The target was a DUF2203 family protein from Fictibacillus.

Target sequence: MKVFTLEEANQLLPVISRELETLENIQYLFEKDYEEFQGMQLYLTEDDAEYWEEHFRVMEMQAEHCIHNILSFGVLFEDLEAAVIRFPAIFNGKEGFFRWTPDEPTVMSYLENSKETEECVSLIN

Starting minibinder: MRSEEARRMWAILILIIYFLLKRGEGEDEDYLFEELLKFLEERGIEPPEDIEEIKKLFKRFLRR

Predicted complex (target, then binder):
Amino acid sequence: MKVFTLEEANQLLPVISRELETLENIQYLFEKDYEEFQGMQLYLTEDDAEYWEEHFRVMEMQAEHCIHNILSFGVLFEDLEAAVIRFPAIFNGKEGFFRWTPDEPTVMSYLENSKETEECVSLIN
Amino acid sequence: MRSEEARRMWAILILIIYFLLKRGEGEDEDYLFEELLKFLEERGIEPPEDIEEIKKLFKRFLRR
Repeated sequence: MKVFTLEEANQLLPVISRELETLENIQYLFEKDYEEFQGMQLYLTEDDAEYWEEHFRVMEMQAEHCIHNILSFGVLFEDLEAAVIRFPAIFNGKEGFFRWTPDEPTVMSYLENSKETEECVSLIN
Repeated sequence: MRSEEARRMWAILILIIYFLLKRGEGEDEDYLFEELLKFLEERGIEPPEDIEEIKKLFKRFLRR
């Protein structure tokens, strides 16, 4: 398991944010095209159905690449939909995670790996 | 324009991707699908309504 310092985690945020932004763009297109597909579904020829299937497969592959790239850094998703990211870390001699979301300019909290995981420790302002 | 159903299908899609990327290779397909359904249920997604669509998506990623 890769263990991050606070500095290492913060250095990855621009790259992770870029991947998350790309994923959000794919989501927008997927939802729009899926709704169009549903409205036409009963009227599709065999060729049209094959086109739509390939179209969605390409978007699915693009989304997979984004998620894979993020995971390749050794980070974890706490909440994939809300884009809550965890970085494995050791802080003050305890195992745990730095926790970050794209709404935050830097990593601002730490979650100790204890049985009582409801408490987050604020790291900085 | 974008419906609640389209958003839910996206949520299912990214959860399937995440689930399969975190899993090891060589697992039985039926076992993995049962585990996926448990994973989705834990996330508040009700599998019976979408089981055919979910299985279709699942199989697409398994072909890789």

All structures and binding outcomes here were computed predictions, and none was measured in an experiment.

The first candidate combined R2H and F61P. Binder Arg2 had formed a salt bridge with target Glu31, and Phe61 had rested against target Glu60 and Glu64. The pair was a predicted loss, so the starting design remained the running best. His2 only grazed target Glu35, Pro61 made no lasting contact, and hydrogen bonds to target Gln38 and Tyr34 disappeared. Proline may have disturbed the binder's third helix, though neither mutation was tested alone.

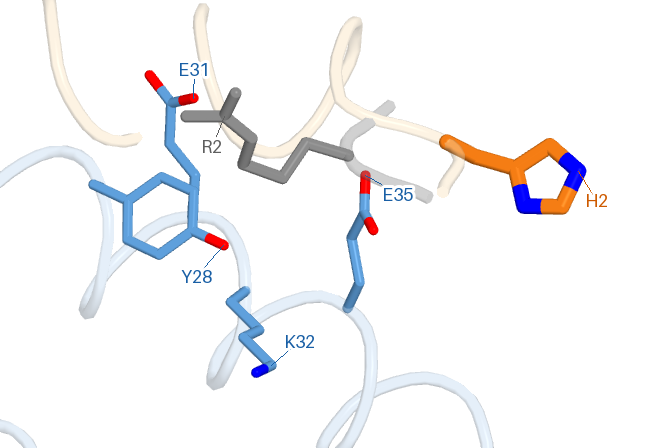
R2H near target Tyr28, Glu31, Lys32 and Glu35, with the old side chain gray, the new one orange and target residues blue. Each close-up shows one of several predicted models, with close polar atoms joined by dashes; some don't hold up in repeat predictions, and the text doesn't count them.

R7V replaced an arginine in the binder's first helix that lay against target Glu31. This candidate was predicted to bind far worse, and it could not be placed on the target with confidence. Valine may have removed a useful positive charge beside the glutamate or weakened the helix, but there were no reliable contacts to judge by.

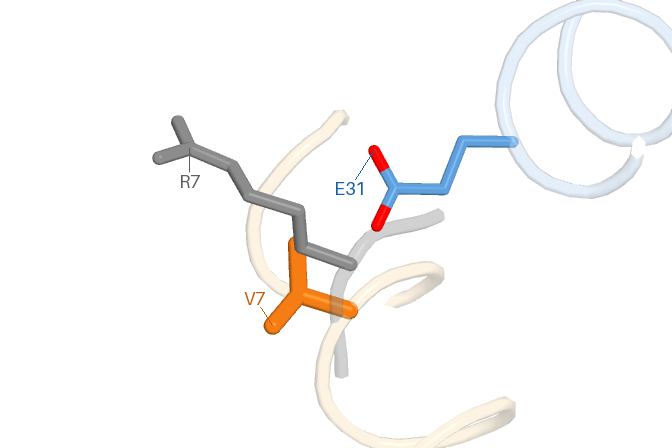
R7V beside target Glu31, with the variant overlaid on the earlier design's position.

R2V and R64L came together, replacing the arginine paired with target Glu31 and the binder's terminal arginine, which brushed target Arg57 and Glu64. Predicted binding was about the same. Val2 just reached target Glu35, Leu64 had no stable partner, and binder Phe61 slipped off target Glu64. Neither arginine appeared essential.

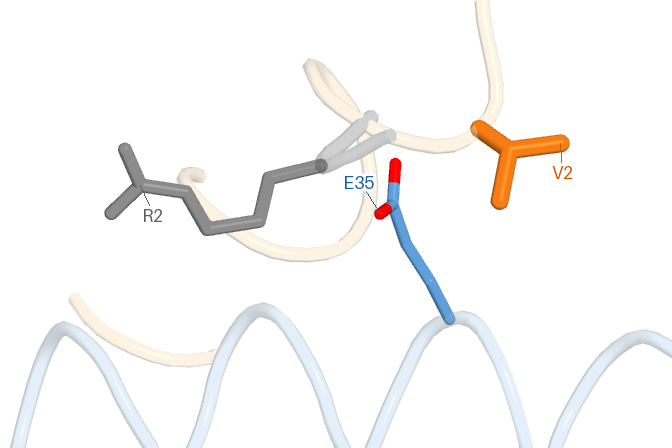
R2V near target Glu35, with the old binder overlaid on the new position.

The next candidate carried M9L and E53Q. Binder Met9 had packed against target Phe30 and Tyr34, and binder Glu53 had hydrogen-bonded to that tyrosine. The prediction showed no real change. Leu9 covered both rings, as might be expected of a similarly sized hydrophobic residue, while Gln53 kept only a faint contact with the tyrosine.

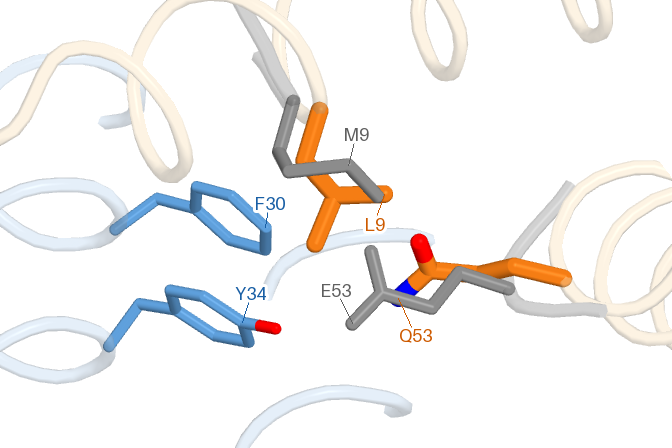
M9L and E53Q with target Phe30 and Tyr34.

A6L and M9R altered neighboring turns of the first helix, where Ala6 sat against target Glu31 and Tyr34, and Met9 against Phe30 and Tyr34. The candidate was predicted to bind more weakly. Leu6 added a contact with target Glu35, and Arg9 hydrogen-bonded to Tyr34 but left Phe30. Binder Glu5, Arg7 and Leu13 also lost contacts, suggesting that one or both larger side chains pushed the helix out of place.

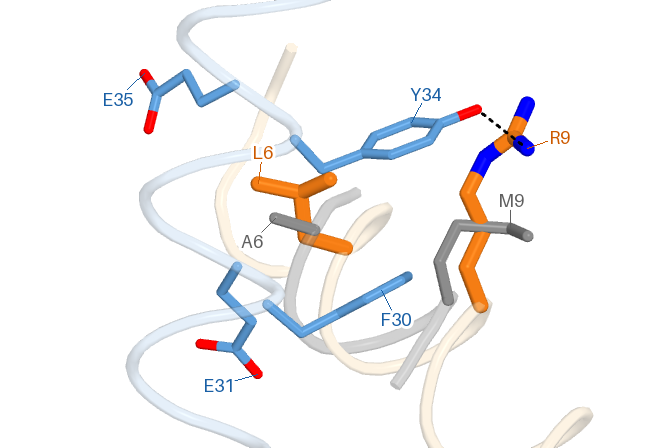
A6L and M9R with target Phe30, Glu31, Tyr34 and Glu35.

R2A by itself removed the side chain bridging to target Glu31. It left predicted binding essentially unchanged. Ala2 settled against target Glu35, and the salt bridge seemed dispensable, perhaps because exposed ion pairs compete with water.

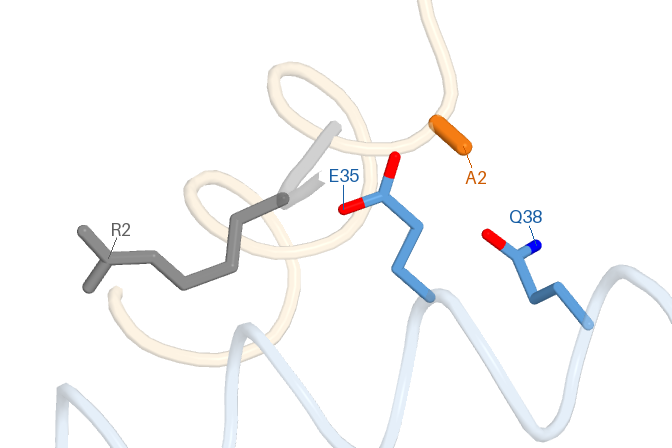
R2A near target Glu35 and Gln38, with the old binder overlaid on the new position.

L15M and R43K changed a leucine that skimmed target Leu80 and a second-helix arginine with no consistent target contact. The result was neither a predicted gain nor a loss. Met15 packed against target Leu80 and Glu81, while Lys43 stayed clear of the interface. The extra packing was probably too peripheral to matter.

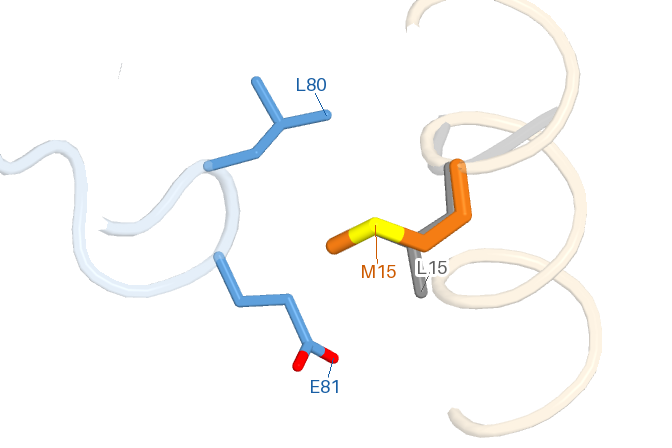
L15M beside target Leu80 and Glu81.

R63E reversed the charge of a third-helix residue that had no regular partner on the target. This candidate was predicted to bind about as well as the running best. Glu63 found no partner either, which likely explained the tolerance.

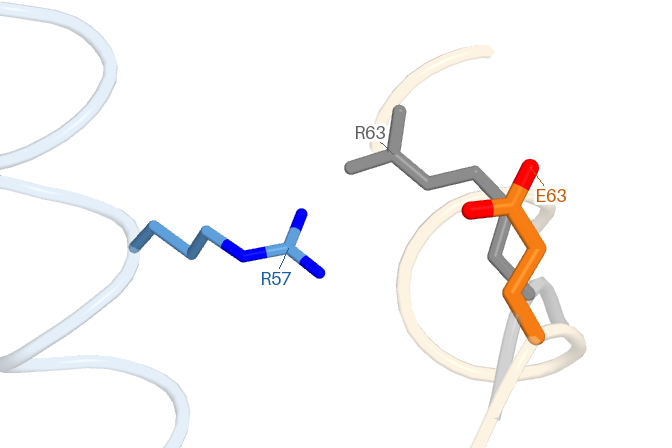
R63E with target Arg57.

L13A was paired with R60P. Binder Leu13 had packed on target Phe30 and Glu60, while Arg60 lay along target Arg57 and formed a salt bridge with Glu60. A large predicted loss followed. Ala13 no longer reached the target, Pro60 scarcely met Arg57, and several other contacts shifted or vanished. Lost hydrophobic packing, the missing salt bridge and a proline within a helix were all plausible causes.

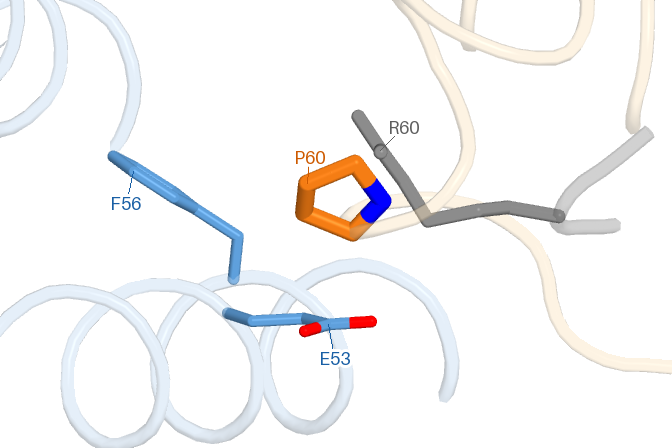
R60P near target Glu53 and Phe56, with the old binder overlaid on the new position.

K22Y and R60W put aromatic rings in place of a lysine that grazed target Leu71 and Leu76 and the arginine bridging to target Glu60. The pair was predicted to bind worse. Tyr22 made no lasting contact, and Trp60 packed on target Arg57 and Glu60 without the charge pairing. Binder Phe61 also left target Glu64. This hinted that position 60 needed charge more than bulk, although K22Y could have contributed.

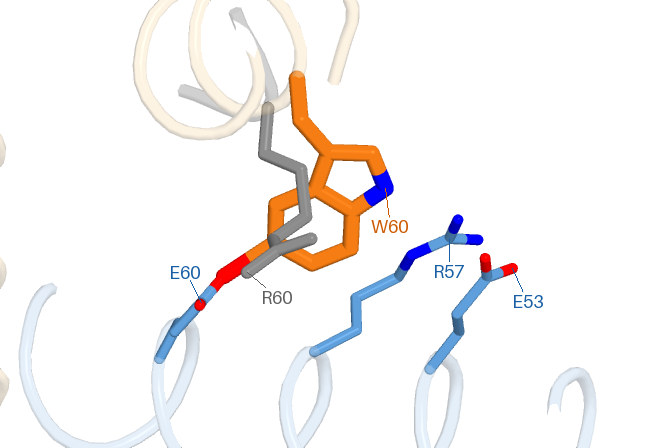
R60W with target Glu53, Arg57 and Glu60.

F61I replaced the ring lying against target Glu60 and Glu64. It was a predicted gain and became the running best. Ile61 itself had no persistent target contact, but binder Leu57 now packed on target Glu60. Removing a bulky nonpolar ring from two carboxylates may have let the third helix sit more comfortably, and isoleucine, unlike proline, preserved the backbone's hydrogen bonding.

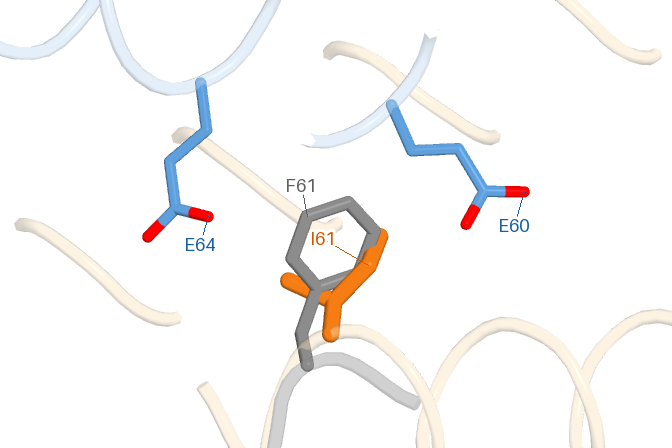
F61I near target Glu60 and Glu64.

On that background came L21A and K22Q. Binder Leu21 had packed against target Ile67, His68 and Leu71, with Lys22 lightly touching Leu71 and Leu76. The candidate was predicted to bind more tightly, and both mutations were carried forward. Ala21 only brushed target His68 and Leu71, Gln22 had no stable contact, and binder Ala11 lost target Glu81. These contacts did not explain the gain, and neither mutation could be credited alone.

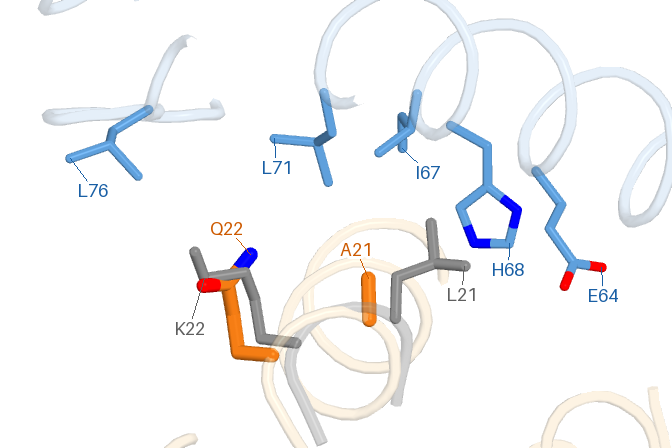
L21A and K22Q with target Glu64, Ile67, His68, Leu71 and Leu76.

I14V and K55R changed an isoleucine packed on target Ile67 and Leu80 and a lysine that did not engage the target. Predicted binding held level. Val14 kept Ile67 but lost Leu80, and Arg55 remained unengaged. A slightly smaller hydrophobic residue seemed sufficient at position 14.

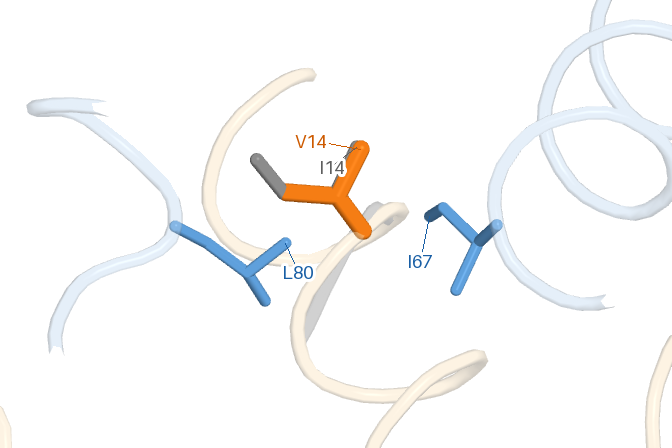
I14V beside target Ile67 and Leu80.

W10V replaced a tryptophan that contacted target Leu23, Ile26, Gln27, Phe30, Glu31 and Ala63 and hydrogen-bonded to Gln27. The mutation was predicted to bind more weakly. Val10 reached only Gln27, Phe30 and Glu31, without the hydrogen bond, and binder Met9, Ile14 and Ile17 lost contacts too. The large indole probably filled a mostly hydrophobic pocket and helped seat the whole helix.

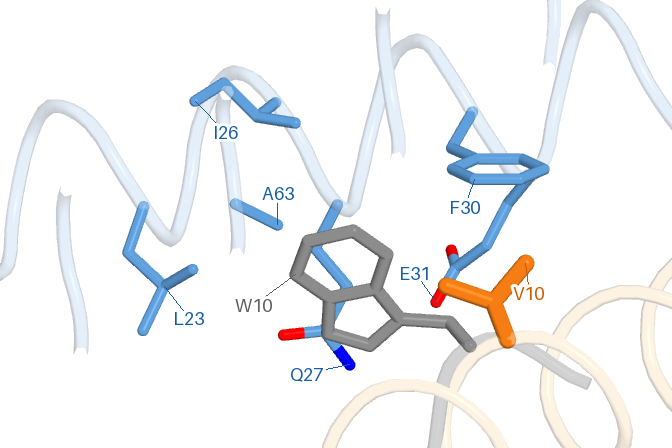
W10V with target Leu23, Ile26, Gln27, Phe30, Glu31 and Ala63.

K56H changed a binder lysine that formed a salt bridge with target Glu53. There was no appreciable predicted change, and the running best kept its lysine. His56 hydrogen-bonded to the same glutamate, and binder Glu53, Arg60 and Arg64 picked up contacts. Either polar interaction appeared adequate at this site.

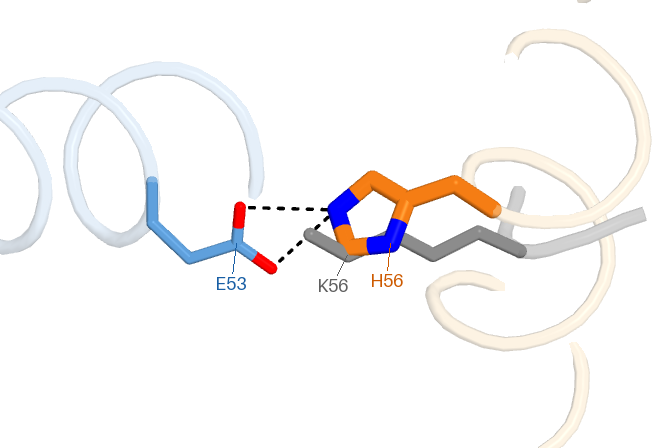
K56H beside target Glu53.

M1N and M9Q replaced two methionines, one just touching target Glu35 and the other packed on target Phe30 and Tyr34. This candidate was predicted to bind better and took over as the running best. Asn1 had no steady partner, while Gln9 retained both rings. Binder Arg2 now lay against target Gln38, Arg60 drew close to the like-charged target Arg57, and hydrogen bonds to target Tyr34, Glu35 and Gln38 were lost. Glutamine may have offered methionine's reach with a tip better suited to water, but the contacts gave no clear reason, and M1N may have shared in the gain.

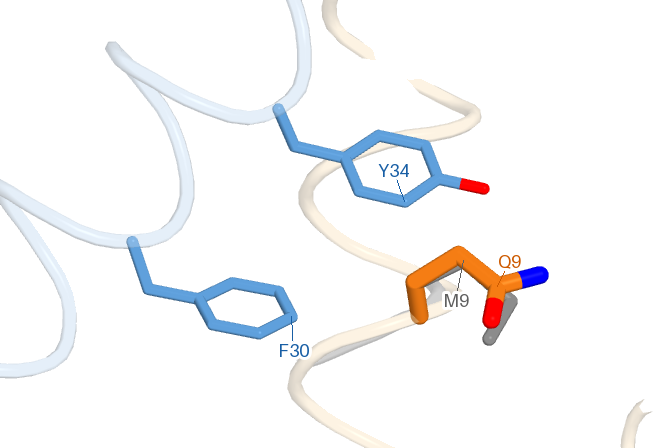
M9Q against target Phe30 and Tyr34.

R2F was combined with I14V. By then binder Arg2 rested on target Gln38 and Gly39, and Ile14 still contacted target Ile67 and Leu80. The candidate was predicted to bind much as before. Phe2 only skimmed target Glu35, and Val14 again kept just Ile67, consistent with the earlier tolerance at both positions.

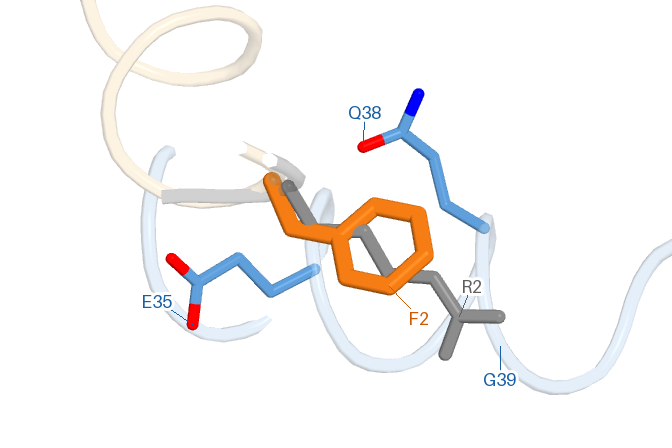
R2F near target Glu35, Gln38 and Gly39.

Q9T shortened the glutamine lying against target Phe30 and Tyr34. The outcome was a predicted loss. Thr9 still touched both rings, so the contacts alone did not account for it. Threonine branches next to the backbone and suits a helix less well than methionine, leucine or glutamine, which may have been the cause.

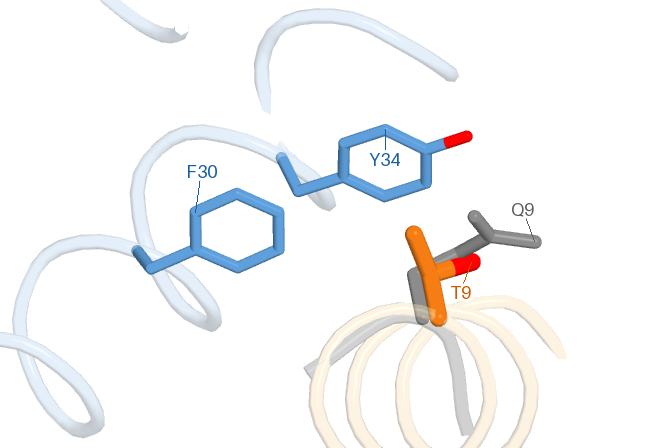
Q9T against target Phe30 and Tyr34.

The best design overall carried M1N, M9Q, L21A, K22Q and F61I. It was predicted to bind far better than the start, with a confidently modelled interface.

Final minibinder: NRSEEARRQWAILILIIYFLAQRGEGEDEDYLFEELLKFLEERGIEPPEDIEEIKKLFKRILRR

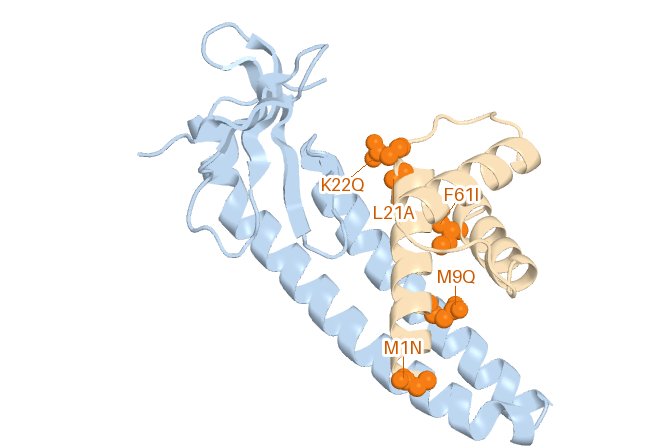
The final complex, with the target pale blue, the binder pale orange and side chains that differ from the start as orange spheres.

The predictions favored a first helix anchored by Trp10 in the pocket around target Leu23, Ile26, Gln27, Phe30 and Ala63, with Arg7 beside target Glu31. Position 9 suited glutamine, methionine or leucine against target Phe30 and Tyr34. Binder Leu13, Ile14 or Val14, Ile17 and Tyr18 extended the hydrophobic face from target Phe30 to Ile67, Leu71 and Phe77, with Tyr18 hydrogen-bonding to the Phe77 backbone, although Ile17 and Tyr18 were never varied. On the acidic patch, the best design paired Arg60 with target Glu60 and Arg64 with Glu60 and Glu64, packed Leu57 on Glu60, and had isoleucine rather than phenylalanine at 61. Alanine sufficed at binder position 21, and positions 2, 56 and 63 were forgiving.

The predictions disfavored valine at binder position 7 or 10 and threonine at 9. On the weaker evidence of paired mutations, they also argued against prolines in the third helix, added bulk at 6 and 9, shrinking Leu13, and aromatic rings at 22 and 60.